# A nanobody against a helical surface of a bacterial sulfatase domain protein

An arginine stands out on this site, a long, positively charged side chain among helices that also present acidic, aromatic and aliphatic groups. The target is a bacterial sulfatase N-terminal domain-containing protein, possibly a single domain of it, and the binder is a 113-residue nanobody. All structures and outcomes here come from computation, and none has been measured at the bench.

Target sequence: MNLFERQTTINDRATALTYQISTVSFALSGLINKDYRLSFRQNLNLILIMTAQQIHLIDRLLHFHDPINRTSIMHRVFIGQARMIAGLWPQFHEKGSLEFFSDKQLEYFQYSDILSDNEIHYPRHSLLWEYGEEIAKTADQSKNHSIILLTSETYRYSYIDNSDMMHFIYG

Starting nanobody: QVQLVESGGGLVQPGRSLRLSCAASGYTSDILVMAWYRQAPGKQRELVASILYFGFTRYADSVKGRFTISRDNGKNTVYLQMNSLKPEDTAVYYCNVDGGQYWGQGTQVTVSS

In silico complex, binder last:
Amino acid sequence: MNLFERQTTINDRATALTYQISTVSFALSGLINKDYRLSFRQNLNLILIMTAQQIHLIDRLLHFHDPINRTSIMHRVFIGQARMIAGLWPQFHEKGSLEFFSDKQLEYFQYSDILSDNEIHYPRHSLLWEYGEEIAKTADQSKNHSIILLTSETYRYSYIDNSDMMHFIYG
Amino acid sequence: QVQLVESGGGLVQPGRSLRLSCAASGYTSDILVMAWYRQAPGKQRELVASILYFGFTRYADSVKGRFTISRDNGKNTVYLQMNSLKPEDTAVYYCNVDGGQYWGQGTQVTVSS
Repeated sequence: MNLFERQTTINDRATALTYQISTVSFALSGLINKDYRLSFRQNLNLILIMTAQQIHLIDRLLHFHDPINRTSIMHRVFIGQARMIAGLWPQFHEKGSLEFFSDKQLEYFQYSDILSDNEIHYPRHSLLWEYGEEIAKTADQSKNHSIILLTSETYRYSYIDNSDMMHFIYG
Repeated sequence: QVQLVESGGGLVQPGRSLRLSCAASGYTSDILVMAWYRQAPGKQRELVASILYFGFTRYADSVKGRFTISRDNGKNTVYLQMNSLKPEDTAVYYCNVDGGQYWGQGTQVTVSS
């Protein structure tokens, strides 16, 4: 595979992952909003946090699935998400969104290791559980186990159990 | 096979500078995050600074303006320039990559009159 073909493959993979993040974020936000009547600001904060959570989750998966291209793909995902946010909400600058996602990435590296062996498994109180707690808090529903489980199971389904997207991208 | 080798620590007077280095080897992927932590006697290990592959940095409030983290991606090496050192900076300094569980022996920094 020549350099041009490799860069095209990286771009396609990053684009697919960026689309996945957006699809999951809007679906999950919609499910929470249906039951909990979130304000505009709460929905916006949920989308930002869900995006940051998924960027980090994808990085953890790339560490195993595509270690050689990991940093190149992640760079494109960070930029693509920041551009999407700036395009949808003019009050956000692309640079500010990129800084937020970068800061959250550095924060999430400090917490639990959810891929410590050859099995992809999400025990309770894993990274995905911590993500659920963050979402519940963002929705002013701290310790609401329904939101925590909805969040963690949505991410598990989207990236682990239903691996069609990940399998198509990485085989 | 993963190795983290910290160096550059020492005994210095308050107000002086040190530069720490940490070389990471044995990794099969590019390293996205490199970080410095420190642990003083009787305290928990705390984050000092971290840096992403593409340059974004984060610092603990206690070191902002005095410490600078940098990295050389070609060498998988992270640096910590520590200026205006204070006695409360005394600790063993450890590097970490990608939030991993592996820790080297660390490098002792002692700031004393």

Numbering is sequential along each chain and follows no antibody scheme. The arginine is the target's Arg70, met at the outset by the binder's Asp30 in CDR1 and Asp98 in CDR3, while CDR2 lies across the target's His75, Phe78 and the stretch from Glu99 to Leu106. Mutations are always in the nanobody, and each design is built on and compared with the working design, the best so far.

## 1. Leu52 to Thr and Phe54 to Thr

With threonine at both CDR2 positions, predicted affinity decreases sharply. Leu52 had rested against the target's Ser102 and Leu106, and Phe54 against its His75 and Phe78, but the variant cannot be placed reliably. Small polar side chains probably cover this surface poorly, though the loss cannot be assigned to either mutation.

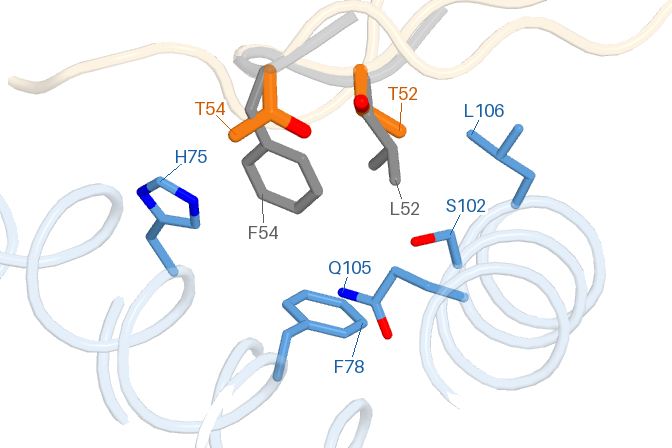
Leu52 to Thr and Phe54 to Thr, overlaid on the earlier pose near His75, Phe78, Ser102 and Leu106, with old side chains gray, new ones orange and target residues blue. Each close-up shows one of several predicted models, with close polar atoms joined by dashes; only those that persist from model to model count as bonds in the text.

## 2. Asp30 to Ser and Arg58 to Leu

This pair is predicted to bind far worse. Asp30 had hydrogen-bonded to the target's Thr71 and, through its own backbone, to Arg70. In CDR2, Arg58 had formed a salt bridge with the target's Asp103 and leaned on Leu106. Leucine cannot make that bridge, but with no dependable pose and both positions changed, the cause stays open.

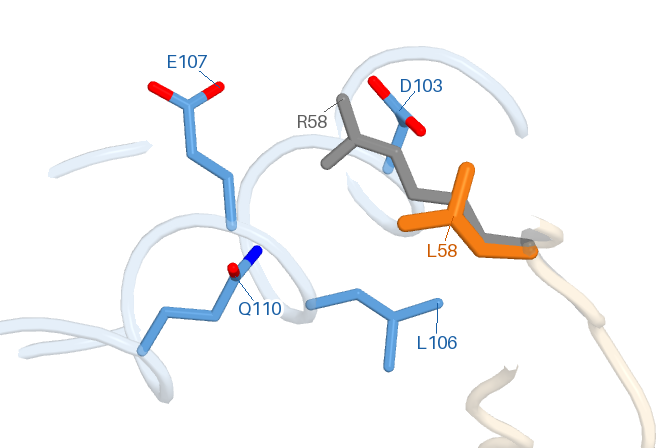
Arg58 to Leu, overlaid on the earlier pose beside the target's Asp103, Leu106 and Glu107.

## 3. Asp30 to Pro

Proline at position 30 decreases predicted affinity. It lies against the target's Ile68 and Thr71, and the binder's Ser29 also reaches Ile68, but the hydrogen bonds to Arg70 and Thr71 are gone. Proline has neither a polar side chain nor a backbone NH, and the added packing apparently does not make up for those bonds.

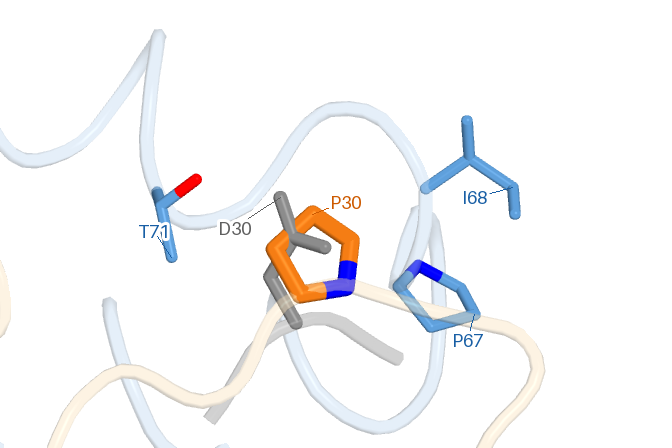
Asp30 to Pro, with the target's Pro67, Ile68 and Thr71.

## 4. Phe56 to Lys and Thr57 to Gln

The nanobody is predicted to bind worse with these CDR2 mutations. Phe56 had spread across the target's Glu99, Ser102, Asp103 and Leu106. Lysine loses Glu99 and forms no salt bridge, despite the acidic surroundings. Position 57 only grazes Leu106 before and after, so the missing ring is the likelier explanation, although it is not tested alone.

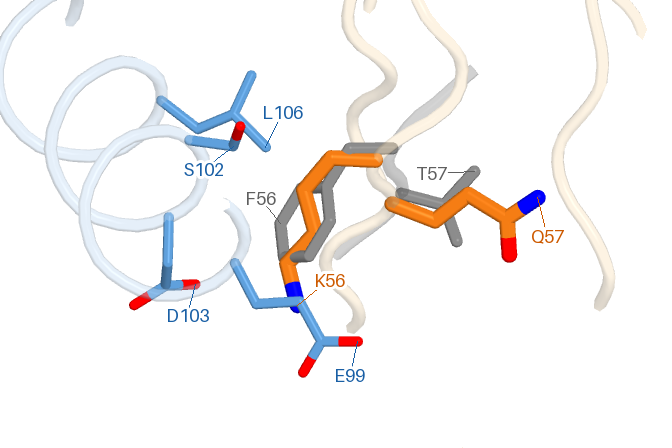
Phe56 to Lys and Thr57 to Gln, with the target's Glu99, Ser102, Asp103 and Leu106.

## 5. Asp30 to Gln

Glutamine at position 30 increases predicted affinity. It keeps the hydrogen bonds to the target's Arg70 and Thr71 and adds a backbone-to-backbone bond with Pro67, while the binder's Tyr27 settles against the target's His63. The longer, neutral amide seems to let CDR1 seat more closely, so a negative charge is not needed here. Gln30 joins the working design.

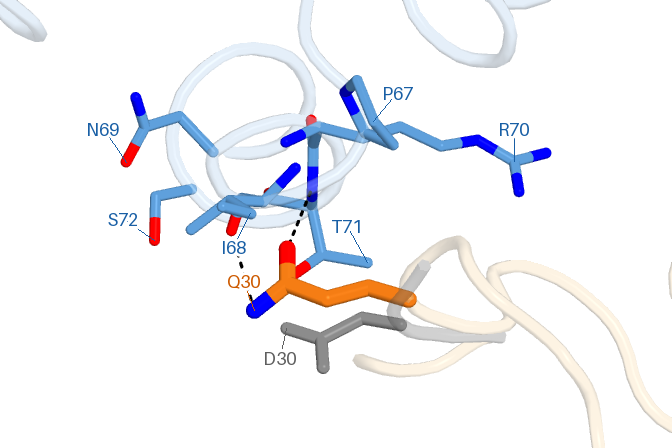
Asp30 to Gln, with the target's residues from Pro67 to Ser72.

## 6. Asp98 to Met

Predicted affinity decreases steeply with methionine at this CDR3 position. Asp98 had formed a salt bridge with the target's Arg70 and touched Phe109. Without it the nanobody shifts, and Met98 makes a backbone hydrogen bond with the target's Gln110. New packing appears elsewhere, but the binder's Tyr27 and Ser29 lose their hold on the target's His63 and Pro67. The salt bridge probably helps set the binding orientation.

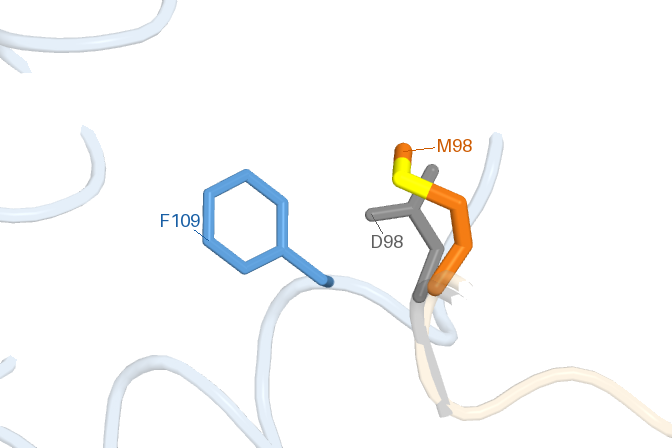
Asp98 to Met near the target's Phe109, with the old binder overlaid on the new pose.

## 7. Arg58 to Lys

Lysine at position 58 is predicted to bind worse than arginine. It still touches the target's Asp103 and Leu106, but the salt bridge to Asp103 disappears. Positive charge alone is evidently not enough: arginine's longer reach and flat guanidinium group probably meet the carboxylate in a way that lysine's amine does not.

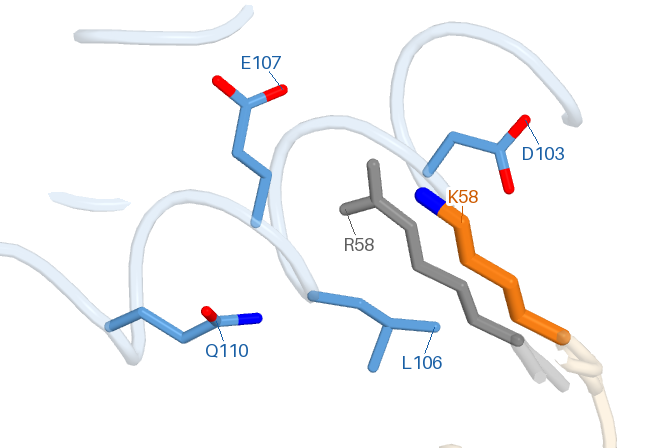
Arg58 to Lys, with the target's Asp103, Leu106, Glu107 and Gln110.

## 8. Ser50 to Asp

Aspartate at this CDR2 position brings a large decrease in predicted affinity. Ser50 had only brushed the target's Leu106, and the variant has no trustworthy pose, so the contacts say little. One possibility is that a carboxylate becomes buried against the leucine, shedding its water without finding a partner.

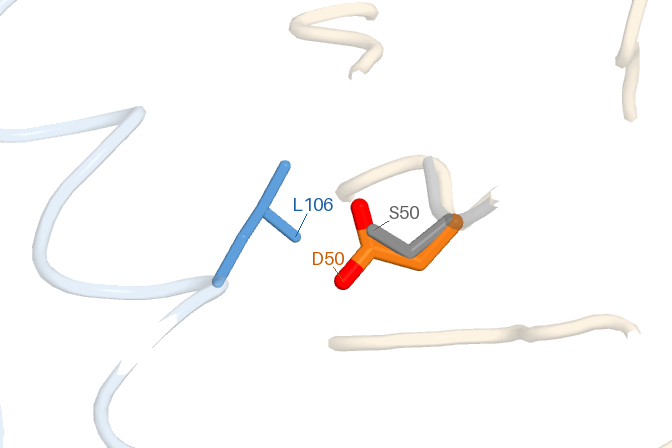
Ser50 to Asp, overlaid on the earlier pose beside the target's Leu106.

## 9. Ser29 to Asn

With asparagine at CDR1 position 29, the nanobody is predicted to bind much worse. In the working design, Ser29 hydrogen-bonds to the target's His63 and Arg70 and rests on Pro67. Asparagine keeps only the Pro67 contact. The binder's Tyr27 also leaves His63, and its Leu32 trades the target's Asp59 and Gln105 for Thr71. The spot seems fitted to a small hydroxyl, with a larger amide unsettling the loop.

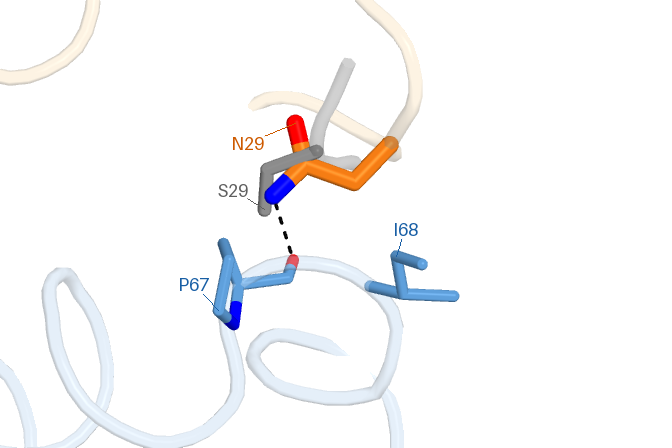
Ser29 to Asn near the target's Pro67 and Ile68, with the old binder overlaid on the new pose.

## 10. Arg58 to Tyr

Tyrosine at position 58 greatly decreases predicted affinity. No convincing pose remains to replace arginine's contacts with the target's Asp103 and Leu106. Lysine, which at least keeps the charge, costs less, suggesting that both charge and shape matter here.

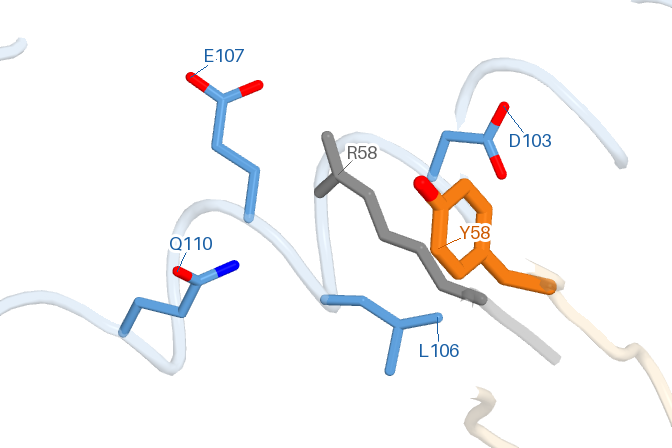
Arg58 to Tyr, overlaid on the earlier pose beside the target's Asp103, Leu106 and Glu107.

## 11. Leu32 to Lys

The design with lysine at CDR1 position 32 is predicted to bind far worse. Leu32 had nestled against the target's Asp59, Gln105 and Phe109. Lysine keeps Phe109 but ends up beside the positive Arg70 instead of pairing with Asp59. The nanobody shifts, gaining contacts through its Leu47 and Leu52 while CDR1 comes away from the target's His63 and Pro67. Charge repulsion is a likely contributor.

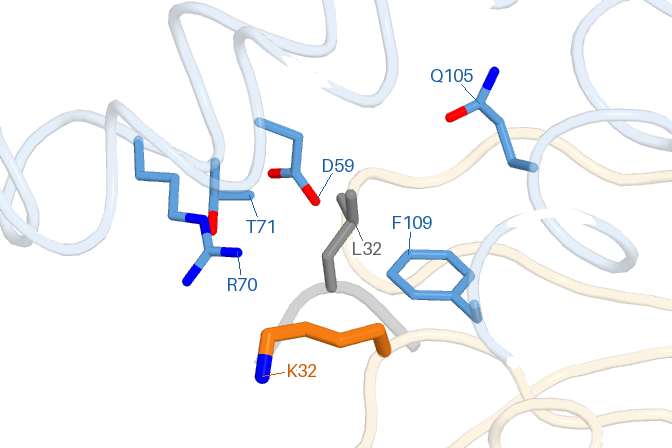
Leu32 to Lys, with the target's Asp59, Arg70, Gln105 and Phe109.

## 12. Tyr53 to Ile

Isoleucine at this CDR2 position decreases predicted affinity by a wide margin. Tyr53 had lain on the target's Thr71, whereas isoleucine makes no lasting contact. The binder's Leu32 now touches Thr71, and its Tyr27 and Ser29 lose their contacts with the target's His63 and Pro67. The ring may therefore brace neighbouring CDR1 as well as cover the threonine.

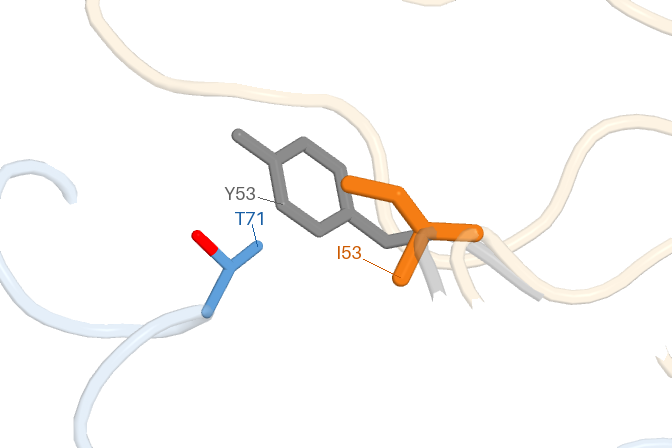
Tyr53 to Ile, with the target's Thr71.

## 13. Leu32 to Arg

Arginine at position 32 is predicted to bind much worse than leucine. It retains only the packing on the target's Phe109 and brings its charge close to Arg60 and Arg70. The pose shifts much as it does with lysine, again pulling CDR1 off His63 and Pro67. Both results suggest that the target's arginines outweigh any attraction from its Asp59.

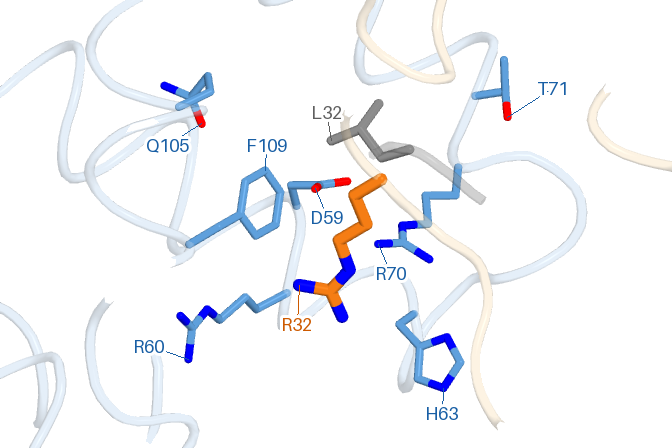
Leu32 to Arg, with the target's Asp59, Arg60, Arg70 and Phe109.

## 14. Phe54 to Trp

Predicted affinity increases with tryptophan at position 54. In the working design, Phe54 touches only the target's His75. The larger indole spans Met74, His75 and Phe78 and hydrogen-bonds to Ser102, which suits a broad, largely nonpolar patch with a polar rim. The binder's Leu32 also gains the target's Thr71, and framework Leu47 gains its Gln110. Trp54 is carried forward.

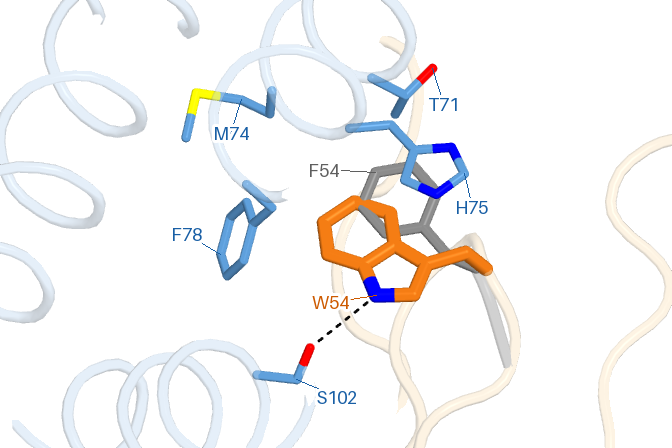
Phe54 to Trp, with the target's Met74, His75, Phe78 and Ser102.

## 15. Leu32 to Phe and Phe56 to Leu

Together these mutations cause a large decrease in predicted affinity. Phe32 reaches the target's Met74 and Phe78 but gives up Thr71, and the binder's Gln30 slips off the target's Ile68. Leu56 keeps the target's Glu99 and Ser102 while losing Asp103 and Leu106. Crowding at position 32 or thinner coverage at position 56 could each be responsible.

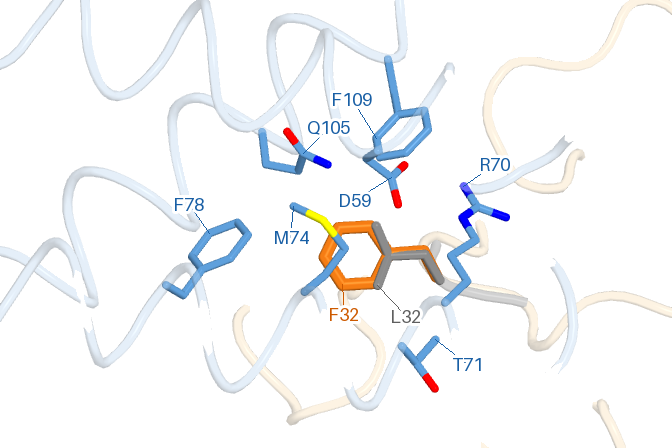
Leu32 to Phe, with the target's Thr71, Met74, Phe78 and Phe109.

## 16. Phe56 to Tyr and Gly99 to Trp

With tyrosine at 56 and tryptophan at 99, the nanobody is predicted to bind better. Tyr56 preserves the phenylalanine's packing and adds a hydrogen bond to the target's Asp103. In CDR3, Gly99 had scarcely reached the target's Phe109, whereas Trp99 lies across its His56, Asp59, Arg60 and His63, where histidine and arginine offer good surfaces for an indole.

The binder's Gln30 gains hydrogen bonds to the target backbone at Ile68 and Arg70, and its Ser29 packs against His63, although Leu32 loses the target's Phe109. Either mutation could supply the gain, and both enter the working design.

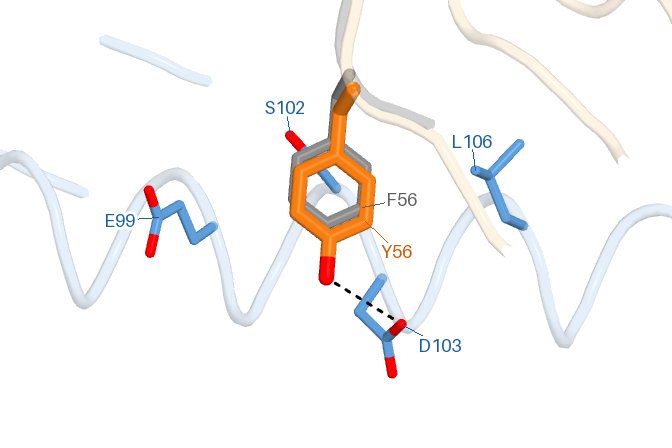
Phe56 to Tyr, with the target's Glu99, Ser102, Asp103 and Leu106.

## 17. Thr28 to Leu and Tyr56 to Leu

Leucine at both positions decreases predicted affinity. Position 28 in CDR1 stays peripheral, skimming the target's Ile68 instead of Pro67. Leu56 touches the same residues as tyrosine but cannot hydrogen-bond to the target's Asp103. CDR1 also rearranges: Ser29 and Gln30 gain bonds to the target's Pro67 and Thr71 but lose those to His63 and Ile68. Either mutation may contribute, and neither is kept.

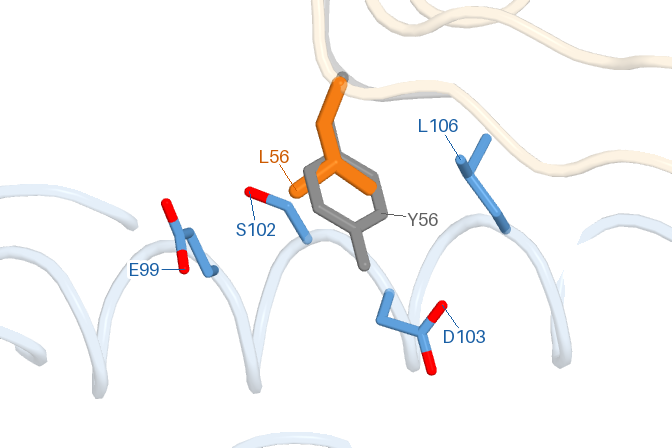
Tyr56 to Leu, with the target's Glu99, Ser102, Asp103 and Leu106.

## What this target wants from a binder

The best is design 16, which carries Asp30 to Gln, Phe54 to Trp, Phe56 to Tyr and Gly99 to Trp. Its interface is modelled with confidence, and it is predicted to bind far better than the starting nanobody.

Final sequence: QVQLVESGGGLVQPGRSLRLSCAASGYTSQILVMAWYRQAPGKQRELVASILYWGYTRYADSVKGRFTISRDNGKNTVYLQMNSLKPEDTAVYYCNVDWGQYWGQGTQVTVSS

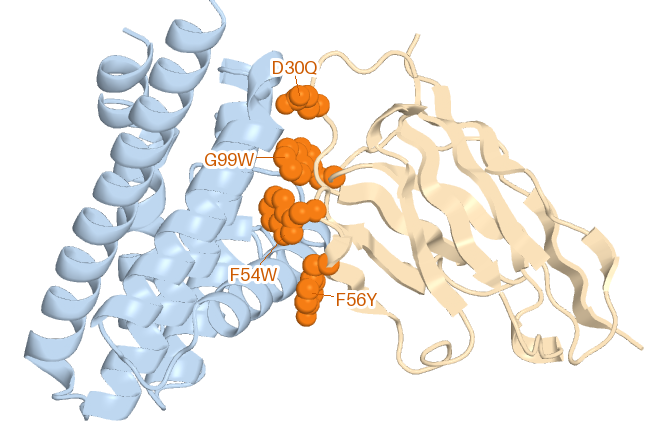
The final complex, with the target pale blue, the binder pale orange and side chains that differ from the start as orange spheres.

The predictions favor a precise polar fit around the target's Arg70: a small hydroxyl at binder position 29, a glutamine at 30 that bonds along the target's Pro67 to Thr71, and an aspartate at 98 for the salt bridge, even though it sits near the target's Asp59. Across the site, they favor arginine at 58 to pair with the target's Asp103.

Between and beside these anchors, they favor aromatic coverage, with the binder's Tyr53 on Thr71 and Trp54 on His75 and Phe78. Tyr56 at the target's Asp103 and Trp99 on its His56 to His63 helix are supported as a pair. The binder's Val33, Ala35, Leu47, Ser50 and Leu52 provide compact, uncharged cover for the target's Leu106 and Phe109, and leucine remains the preferred residue at 32.

The predictions disfavor positive charge at 32, negative charge at 50, asparagine at 29, proline at 30, and losing the salt bridge at either 58 or 98. Every design that replaces a ring at 53, 54 or 56 with a nonaromatic side chain is also predicted to bind worse, although only position 53 is tested alone.